Nanobody edits against an MmcQ/YjbR family DNA-binding protein

Target sequence: MKNRKEVIDYCMTFKDVYEDYPFHDENWTIMRCKDNKKIFACIFLRGDDIWVNIKASPEWIDFWRNAWSSVIPAYHMNKNHWNSLILNGVIPEQDIKRMIAESYDLVKPKGKQKSKRVTENR

Starting nanobody: QVQLVESGGGLVQPGRSLRLSCAASGYSISTEILAWYRQAPGKQRELVASILSPDITNYADSVKGRFTISRDNGKNTVYLQMNSLKPEDTAVYYCNVVYKNYWGQGTQVTVSS

Predicted starting complex, target first:
């Protein structure tokens, strides 16, 4: 996963999400949840690489930074809650997807959770 | 039909060691991130250790240097080696497939004189 389109396509597999372009240029694609309008991914070109800012939990934010050299404290976002992913081939695609999905899960509307342990066991 | 079954807990004296095992069935854990959590009575569940590969692990500060997480993908099993046990390590220990919300029933570890 290396280009903007691939990242957007993966983000669009989540329920009730949309692209937002809050700046006049097209460099910053902001992925939001429809119901609460919260950001779960920021996609932008910096240098020769696509960067993705994602939210990470306090339990996992340093795990990912230690796992991959291309996972660093976020550019232009709160470094205590956000990581930047540099999509230069260092981070395995599976781990890029894991981090994006965690960010979505952290910011999605609170009235419905991904957990199926108790209430929606099918 | 995914099951995670923890074992190896028990009552031990301070300073002793235990090795916890978590065997998975109905699901291959070979590419997953695995974690051990613990929960003491009246406290929130806390992350103890996590593993992606032998070179990519993380530990809570309270257990670093004493506990070691490892995995055997051929046995579909994750382990927690717990050395130099302290009374504050007393808890129910759970294994977890991270991001899949698969949890075992837990195994009790009690460290008491």
């Amino acid at each position: 996963m290396k280009n903007r389109k691939e990242v957007i396509d993966y983000c669009m597999t989540f329920k009730d999400v949309y692209e937002d372009y809050p700046f006049h240029d097209e460099n910053w694609t902001i992925m939001r949840c429809k119901d609460n309008k919260k950001i779960f991914a920021c996609i932008f070109l910096r240098g020769d690489d696509i960067w993705v800012n994602i939210k990470a939990s306090p339990e996992w934010i340093d795990f990912w930074r230690n796992a991959w050299s291309s996972v660093i404290p976020a550019y232009h976002m709160n470094k205590n809650h956000w990581n930047s992913l540099i999509l230069n081939g260092v981070i395995p695609e599976q781990d890029i997807k894991r981090m994006i999905a965690e960010s979505y899960d952290l910011v999605k509307p609170k009235g419905k959770q991904k957990s199926k342990r108790v209430t929606e066991n099918r | 039909q995914v099951q995670l079954v923890e074992s190896g807990g028990g009552l031990v004296q301070p300073g002793r060691s235990l090795r916890l095992s978590c065997a998975a069935s109905g699901y291959s854990i070979s590419t997953e991130i695995l974690a051990w959590y613990r929960q003491a009575p009246g406290k929130q569940r806390e992350l103890v250790a996590s593993i992606l590969s032998p070179d990519i692990t993380n530990y809570a500060d309270s257990v670093k240097g004493r506990f070691t997480i490892s995995r055997d993908n051929g046995k579909n099993t994750v382990y927690l080696q717990m050395n130099s046990l302290k009374p504050e390590d007393t808890a129910v220990y759970y294994c977890n497939v991270v991001y899949k919300n698969y949890w075992g029933q837990g195994t009790q570890v009690t460290v008491s004189s």

The site was a mostly helical surface of the target. Phe63, Trp64, Asn66, Ala67, Gln94, Asp95, Arg98, Ala101, Glu102 and Asp105 lay in helices, and Glu59, Trp60 and Trp68 in loops. Numbering runs sequentially along each chain, with no antibody scheme applied.

All structures and binding outcomes here were computed, and none was measured experimentally. Each variant was made from the best design so far, the incumbent, and compared with it. The starting nanobody had no reliably predicted pose.

1. T31S/I33P/P54A/D55S changed the binder's CDR1 and CDR2, where no contacts could yet be assigned. Predicted affinity was about the same. The variant also lacked a dependable pose, which revealed little about these positions, and the starting design stayed.

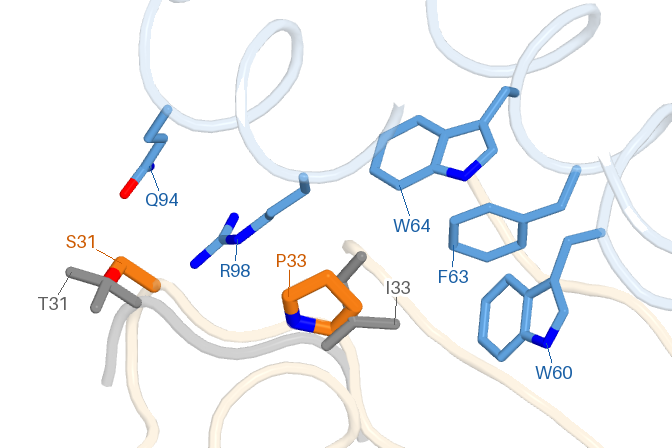
I33P and T31S near target Trp60, Phe63, Trp64, Gln94 and Arg98, with old side chains gray, new ones orange and target residues blue. These views use one predicted model apiece and draw its polar contacts as dashes; the text counts only contacts that most of the models share.

2. I56Y replaced a CDR2 isoleucine with no known partners. The variant came out far ahead in the prediction and became the incumbent. A defined pose appeared, with Tyr56 lying against target Phe63, Asn66 and Ala67 and hydrogen bonding to the Phe63 backbone. Tyrosine probably suited this spot because it offers both a flat packing face and a hydroxyl, which isoleucine lacks.

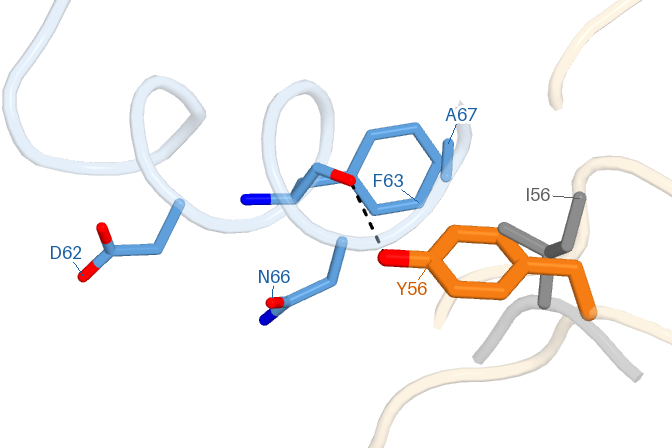
I56Y with target Asp62, Phe63, Asn66 and Ala67.

3. S28T/T31G/Y56I/Y99F reverted Tyr56 and edited CDR1 and CDR3. Binder Ser28 had no consistent partner, while Thr31 made a backbone hydrogen bond to target Arg98. Tyr99 rested against target Trp60, Trp64, Arg98 and Glu102, and hydrogen bonded to Trp64. The calculation strongly disfavored the variant, and no clear pose remained. Losing Tyr56 was a likely cause, though the edits were not separated.

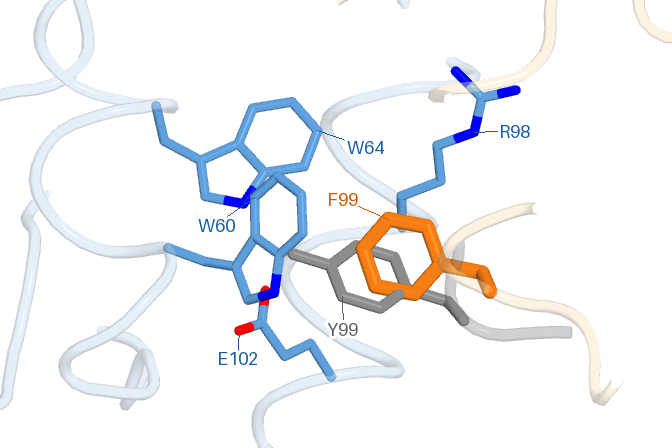
Y99F with target Trp60, Trp64, Arg98 and Glu102.

4. I33P altered a CDR1 residue nestled against target Phe63, Trp64 and Arg98. Predicted affinity was much lower, and the pose became uncertain. Proline reaches less far, restricts the backbone and has no amide hydrogen, so it may have spoiled both the packing and the loop's shape.

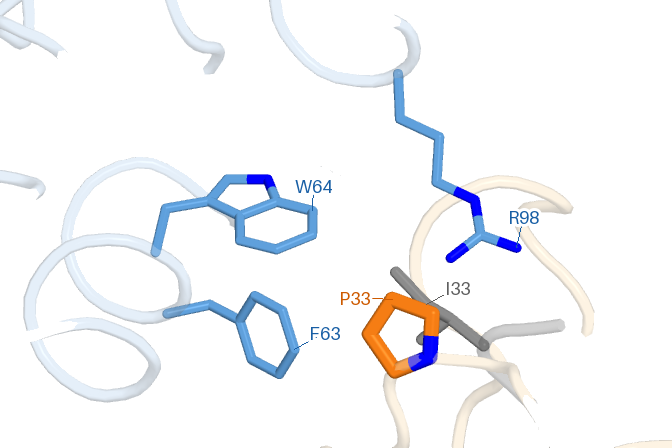
I33P with target Phe63, Trp64 and Arg98.

5. T31V swapped a hydroxyl for a methyl at the binder residue whose backbone bonded to target Arg98. This was computed to be very unfavorable, leaving no settled pose. The contacts did not explain it, since valine has the same backbone groups. Possibly a branched, wholly nonpolar side chain sat poorly at this polar edge.

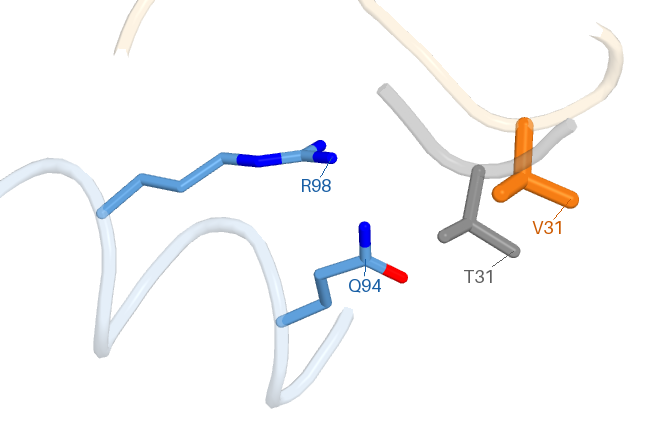
T31V with target Gln94 and Arg98.

6. Y99H changed the CDR3 ring that lay among target Trp60, Trp64, Arg98 and Glu102. The variant was expected to be a far weaker binder and could not be placed reliably. The smaller, more polar histidine probably covered the tryptophans less well and may not have reproduced the hydrogen bond to Trp64.

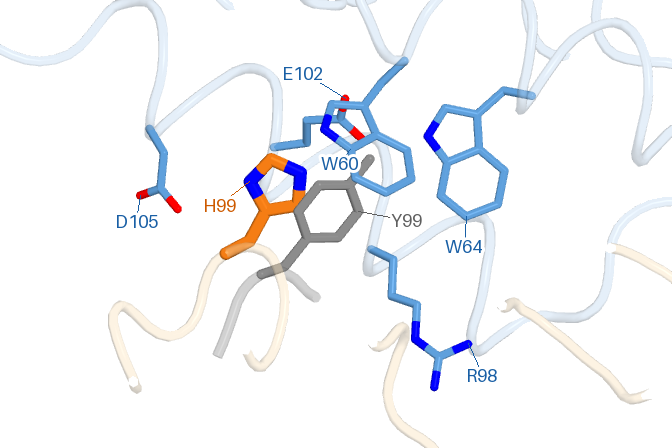
Y99H with target Trp60, Trp64, Arg98, Glu102 and Asp105.

7. N58R lengthened a CDR2 residue that touched target Phe63. The calculation favored it, making it the incumbent. Arg58 kept that contact and added a hydrogen bond to the backbone of target Asp62. Its long stem likely allowed it to lie along the ring while its tip reached a carbonyl.

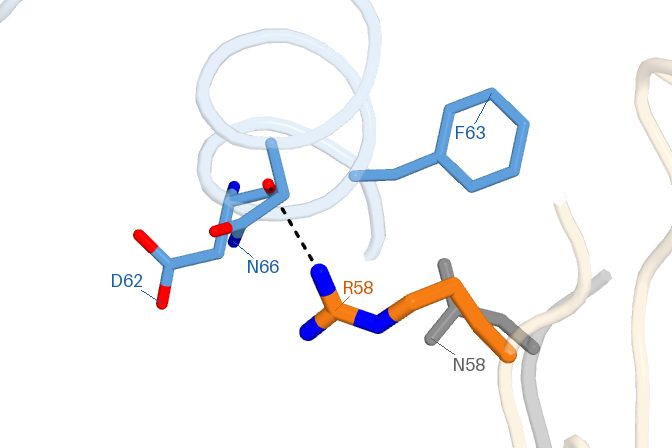
N58R with target Asp62, Phe63 and Asn66.

8. T31S/I33Y/Y56S/Y99K spanned all three CDRs. Binder Thr31 bonded through its backbone to target Arg98, Ile33 and Tyr99 shared target Trp64 and Arg98, and Tyr56 held the Phe63 region. The variant fell far behind in the prediction, without a credible pose. Serine offered no ring and lysine brought charge to an aromatic patch, but no single edit could be blamed.

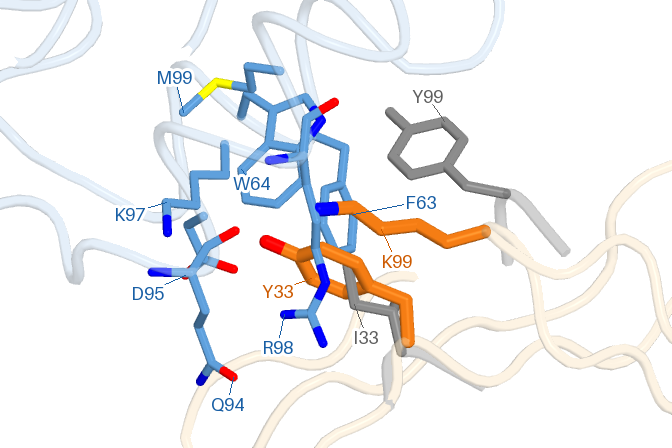
Y99K and I33Y laid onto the earlier pose, with target residues including Phe63, Trp64, Gln94 and Arg98.

9. T31S/L52G/Y56L/V98A edited binder Thr31 and Tyr56, with the contacts just described, plus Leu52 in CDR2, which touched target Trp68, and Val98 in CDR3, which touched target Trp60. Predicted affinity dropped steeply, and the pose was no longer defined. Every replacement was smaller, so the combination probably removed too much packing surface, along with the Tyr56 hydrogen bond.

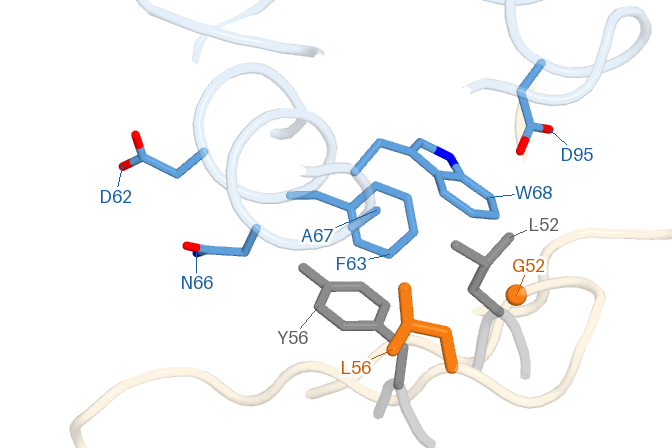
Y56L and L52G with target residues including Phe63, Asn66, Ala67 and Trp68.

10. I33L/A35S/V98F/Y99L changed CDR1 and CDR3 together. Binder Ile33 contacted target Phe63, Trp64 and Arg98, and Ala35 had no regular partner. Val98 touched target Trp60, and Tyr99 occupied the patch formed by Trp60, Trp64, Arg98 and Glu102. The variant was expected to be a stronger binder and became the incumbent. The pose shifted, with Phe98 taking over that patch and Leu99 lying against target Ala101 and Glu102. Leu33 met Trp60, Phe63 and Trp64, while Ser35 only grazed Trp60. The new ring may have fitted the patch better, but the gain belonged to the edits as a set.

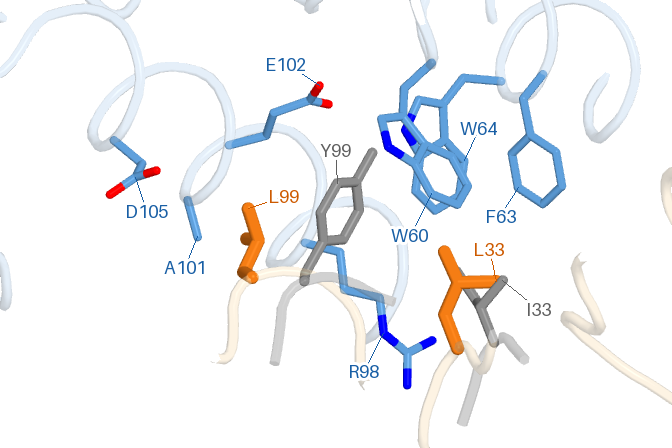
Y99L and I33L with target residues including Trp60, Phe63, Trp64, Ala101 and Glu102.

11. L99Y restored tyrosine where the binder's leucine now met target Ala101 and Glu102. Predicted affinity was lower. Tyr99 kept the Ala101 contact but lost Glu102 and did not regain the tryptophans. With Phe98 occupying the ring's former place, a more compact side chain apparently fitted better here.

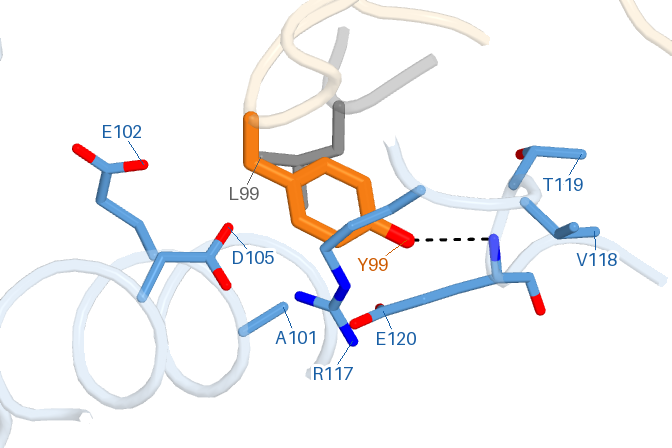
L99Y with target residues including Ala101, Glu102 and Asp105.

12. F98V reverted the binder residue now set among target Trp60, Trp64, Arg98 and Glu102. The edit was heavily disfavored by the calculation, and the pose lost definition. Valine had been workable beside Tyr99, but beside Leu99 it presumably left the patch with no ring to fill it.

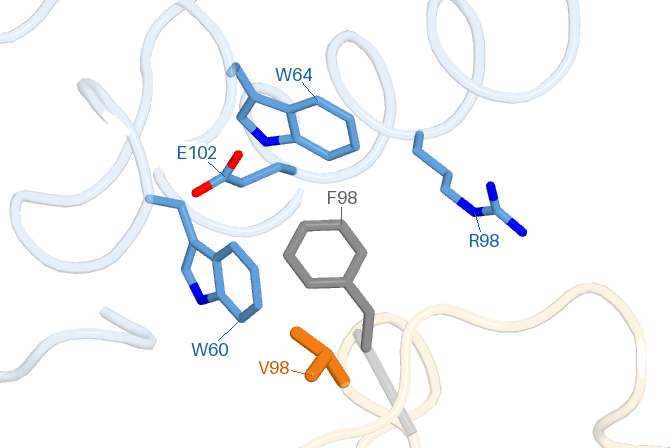
F98V laid onto the earlier pose, with target Trp60, Trp64, Arg98 and Glu102.

13. F98L put a leucine in place of that same CDR3 ring, which contacted both target tryptophans. This variant came out far behind in the prediction, with no trustworthy placement. Leucine is larger than valine and also hydrophobic, so the result suggested that the patch needed the size or flat face of an aromatic ring.

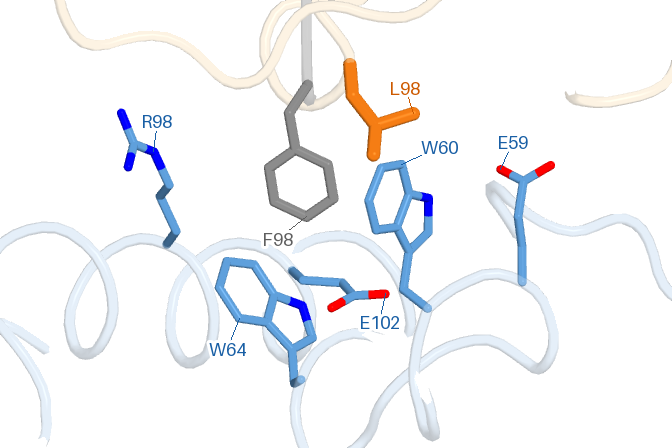
F98L laid onto the earlier pose, with target Glu59, Trp60, Trp64, Arg98 and Glu102.

14. T31R/E32D/F98Y/L99F edited neighboring pairs in CDR1 and CDR3. Binder Thr31 now bonded through its backbone to target Gln94 and Arg98, and through its side chain to Gln94. Glu32 brushed target Arg98, Phe98 filled the tryptophan patch, and Leu99 met Ala101 and Glu102. The combination was computed to be highly unfavorable and gave no firm pose. Charge repulsion between Arg31 and target Arg98, or crowding in CDR3, could have contributed, but neither was isolated.

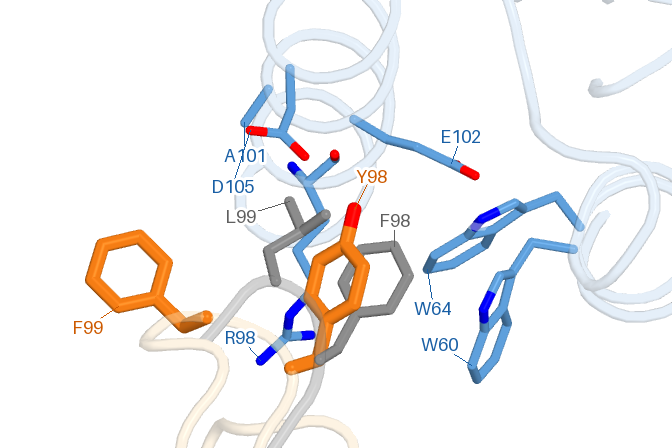
F98Y and L99F laid onto the earlier pose, with target residues including Trp60, Trp64, Ala101 and Glu102.

15. S50M enlarged a CDR2 residue that sat against target Trp60. The variant was expected to be a weaker binder. Met50 reached Phe63 as well as Trp60, while binder Thr31 lost a hydrogen bond to target Gln94. The extra bulk may have nudged the whole nanobody out of its best fit.

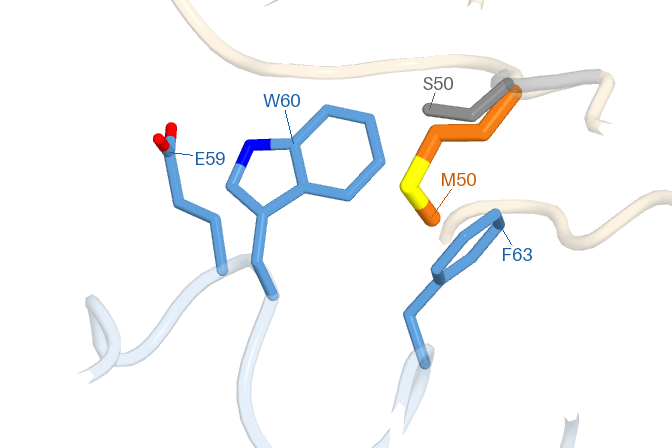
S50M with target Glu59, Trp60 and Phe63, the old binder laid onto the new pose.

16. T31G removed the CDR1 side chain that hydrogen bonded to target Gln94. Predicted affinity was essentially unchanged, and the incumbent stayed. Gly31 retained the backbone bonds to Gln94 and Arg98, suggesting that the main chain did the useful work. Loss of the side-chain bond alone was therefore unlikely to explain the S50M result.

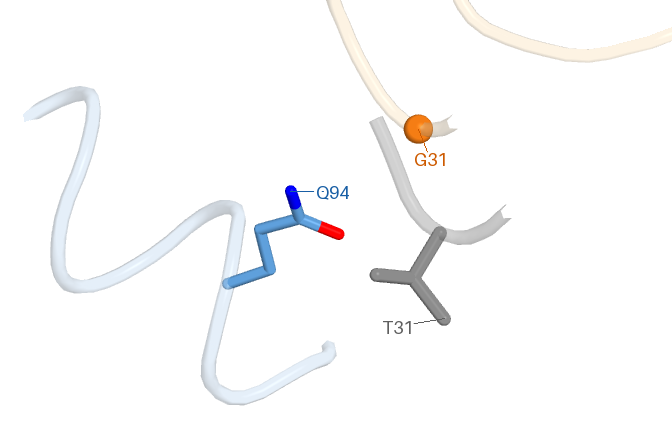
T31G with target Gln94.

17. L33F/S50G/F98L/L99V changed the binder residues around target Trp60. Leu33, Ser50 and Phe98 all touched it, Leu33 and Phe98 also met Trp64, and Leu99 lay on Ala101 and Glu102. The calculation strongly disfavored the variant, and no convincing pose emerged. F98L had done the same alone, so little could be inferred about the other edits.

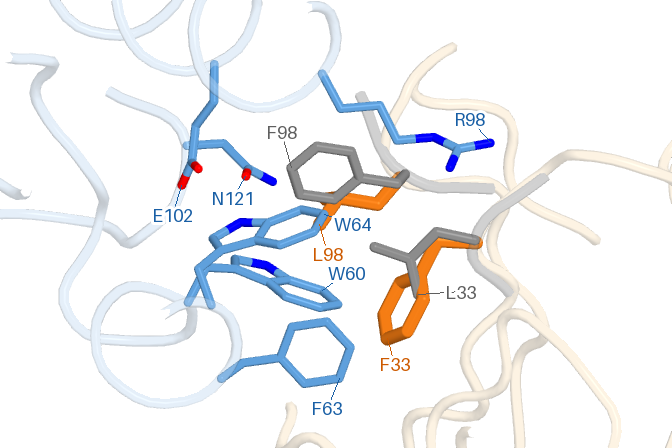
L33F and F98L laid onto the earlier pose, with target residues including Trp60, Phe63, Trp64 and Arg98.

The best design was variant 10, carrying I33L/A35S/I56Y/N58R/V98F/Y99L. It came out far ahead of the start in the prediction, and its interface was modelled with confidence.

Final nanobody: QVQLVESGGGLVQPGRSLRLSCAASGYSISTELLSWYRQAPGKQRELVASILSPDYTRYADSVKGRFTISRDNGKNTVYLQMNSLKPEDTAVYYCNVFLKNYWGQGTQVTVSS

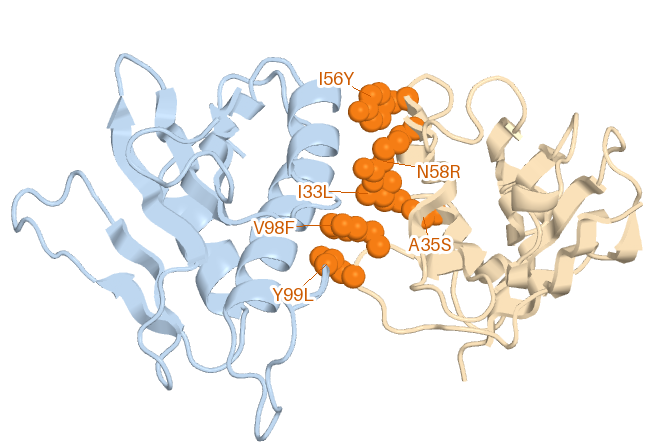
The final complex, with the target pale blue, the binder pale orange and side chains that differ from the start as orange spheres.

Against this target, the predictions favored covering Trp60, Phe63 and Trp64 with well-fitted hydrophobic side chains. Binder Phe98 lay among target Trp60, Trp64, Arg98 and Glu102, and neither valine nor leucine could replace it. Binder Tyr56 supplied a ring against target Phe63, Asn66 and Ala67, plus a hydrogen bond to the Phe63 backbone. Leu33 and Leu52 added aliphatic packing on the aromatic patch, and Leu99 was preferred to tyrosine beside target Ala101 and Glu102.

Around that core, the predictions favored hydrogen bonds involving backbone. Binder Arg58, in the final pose, bonded to the main chain of target Glu59 while lying against Trp60 and Phe63. Binder position 31 used its own backbone to reach target Gln94 and Arg98, with threonine or glycine serving about equally. Framework Tyr37 and Leu47 also met target Glu59, the tyrosine with a hydrogen bond, but neither was varied.

The calculations argued against proline at binder position 33, valine at 31, the added bulk of methionine at 50, and any variant that left the target's tryptophan patch without a phenylalanine or tyrosine ring from CDR3.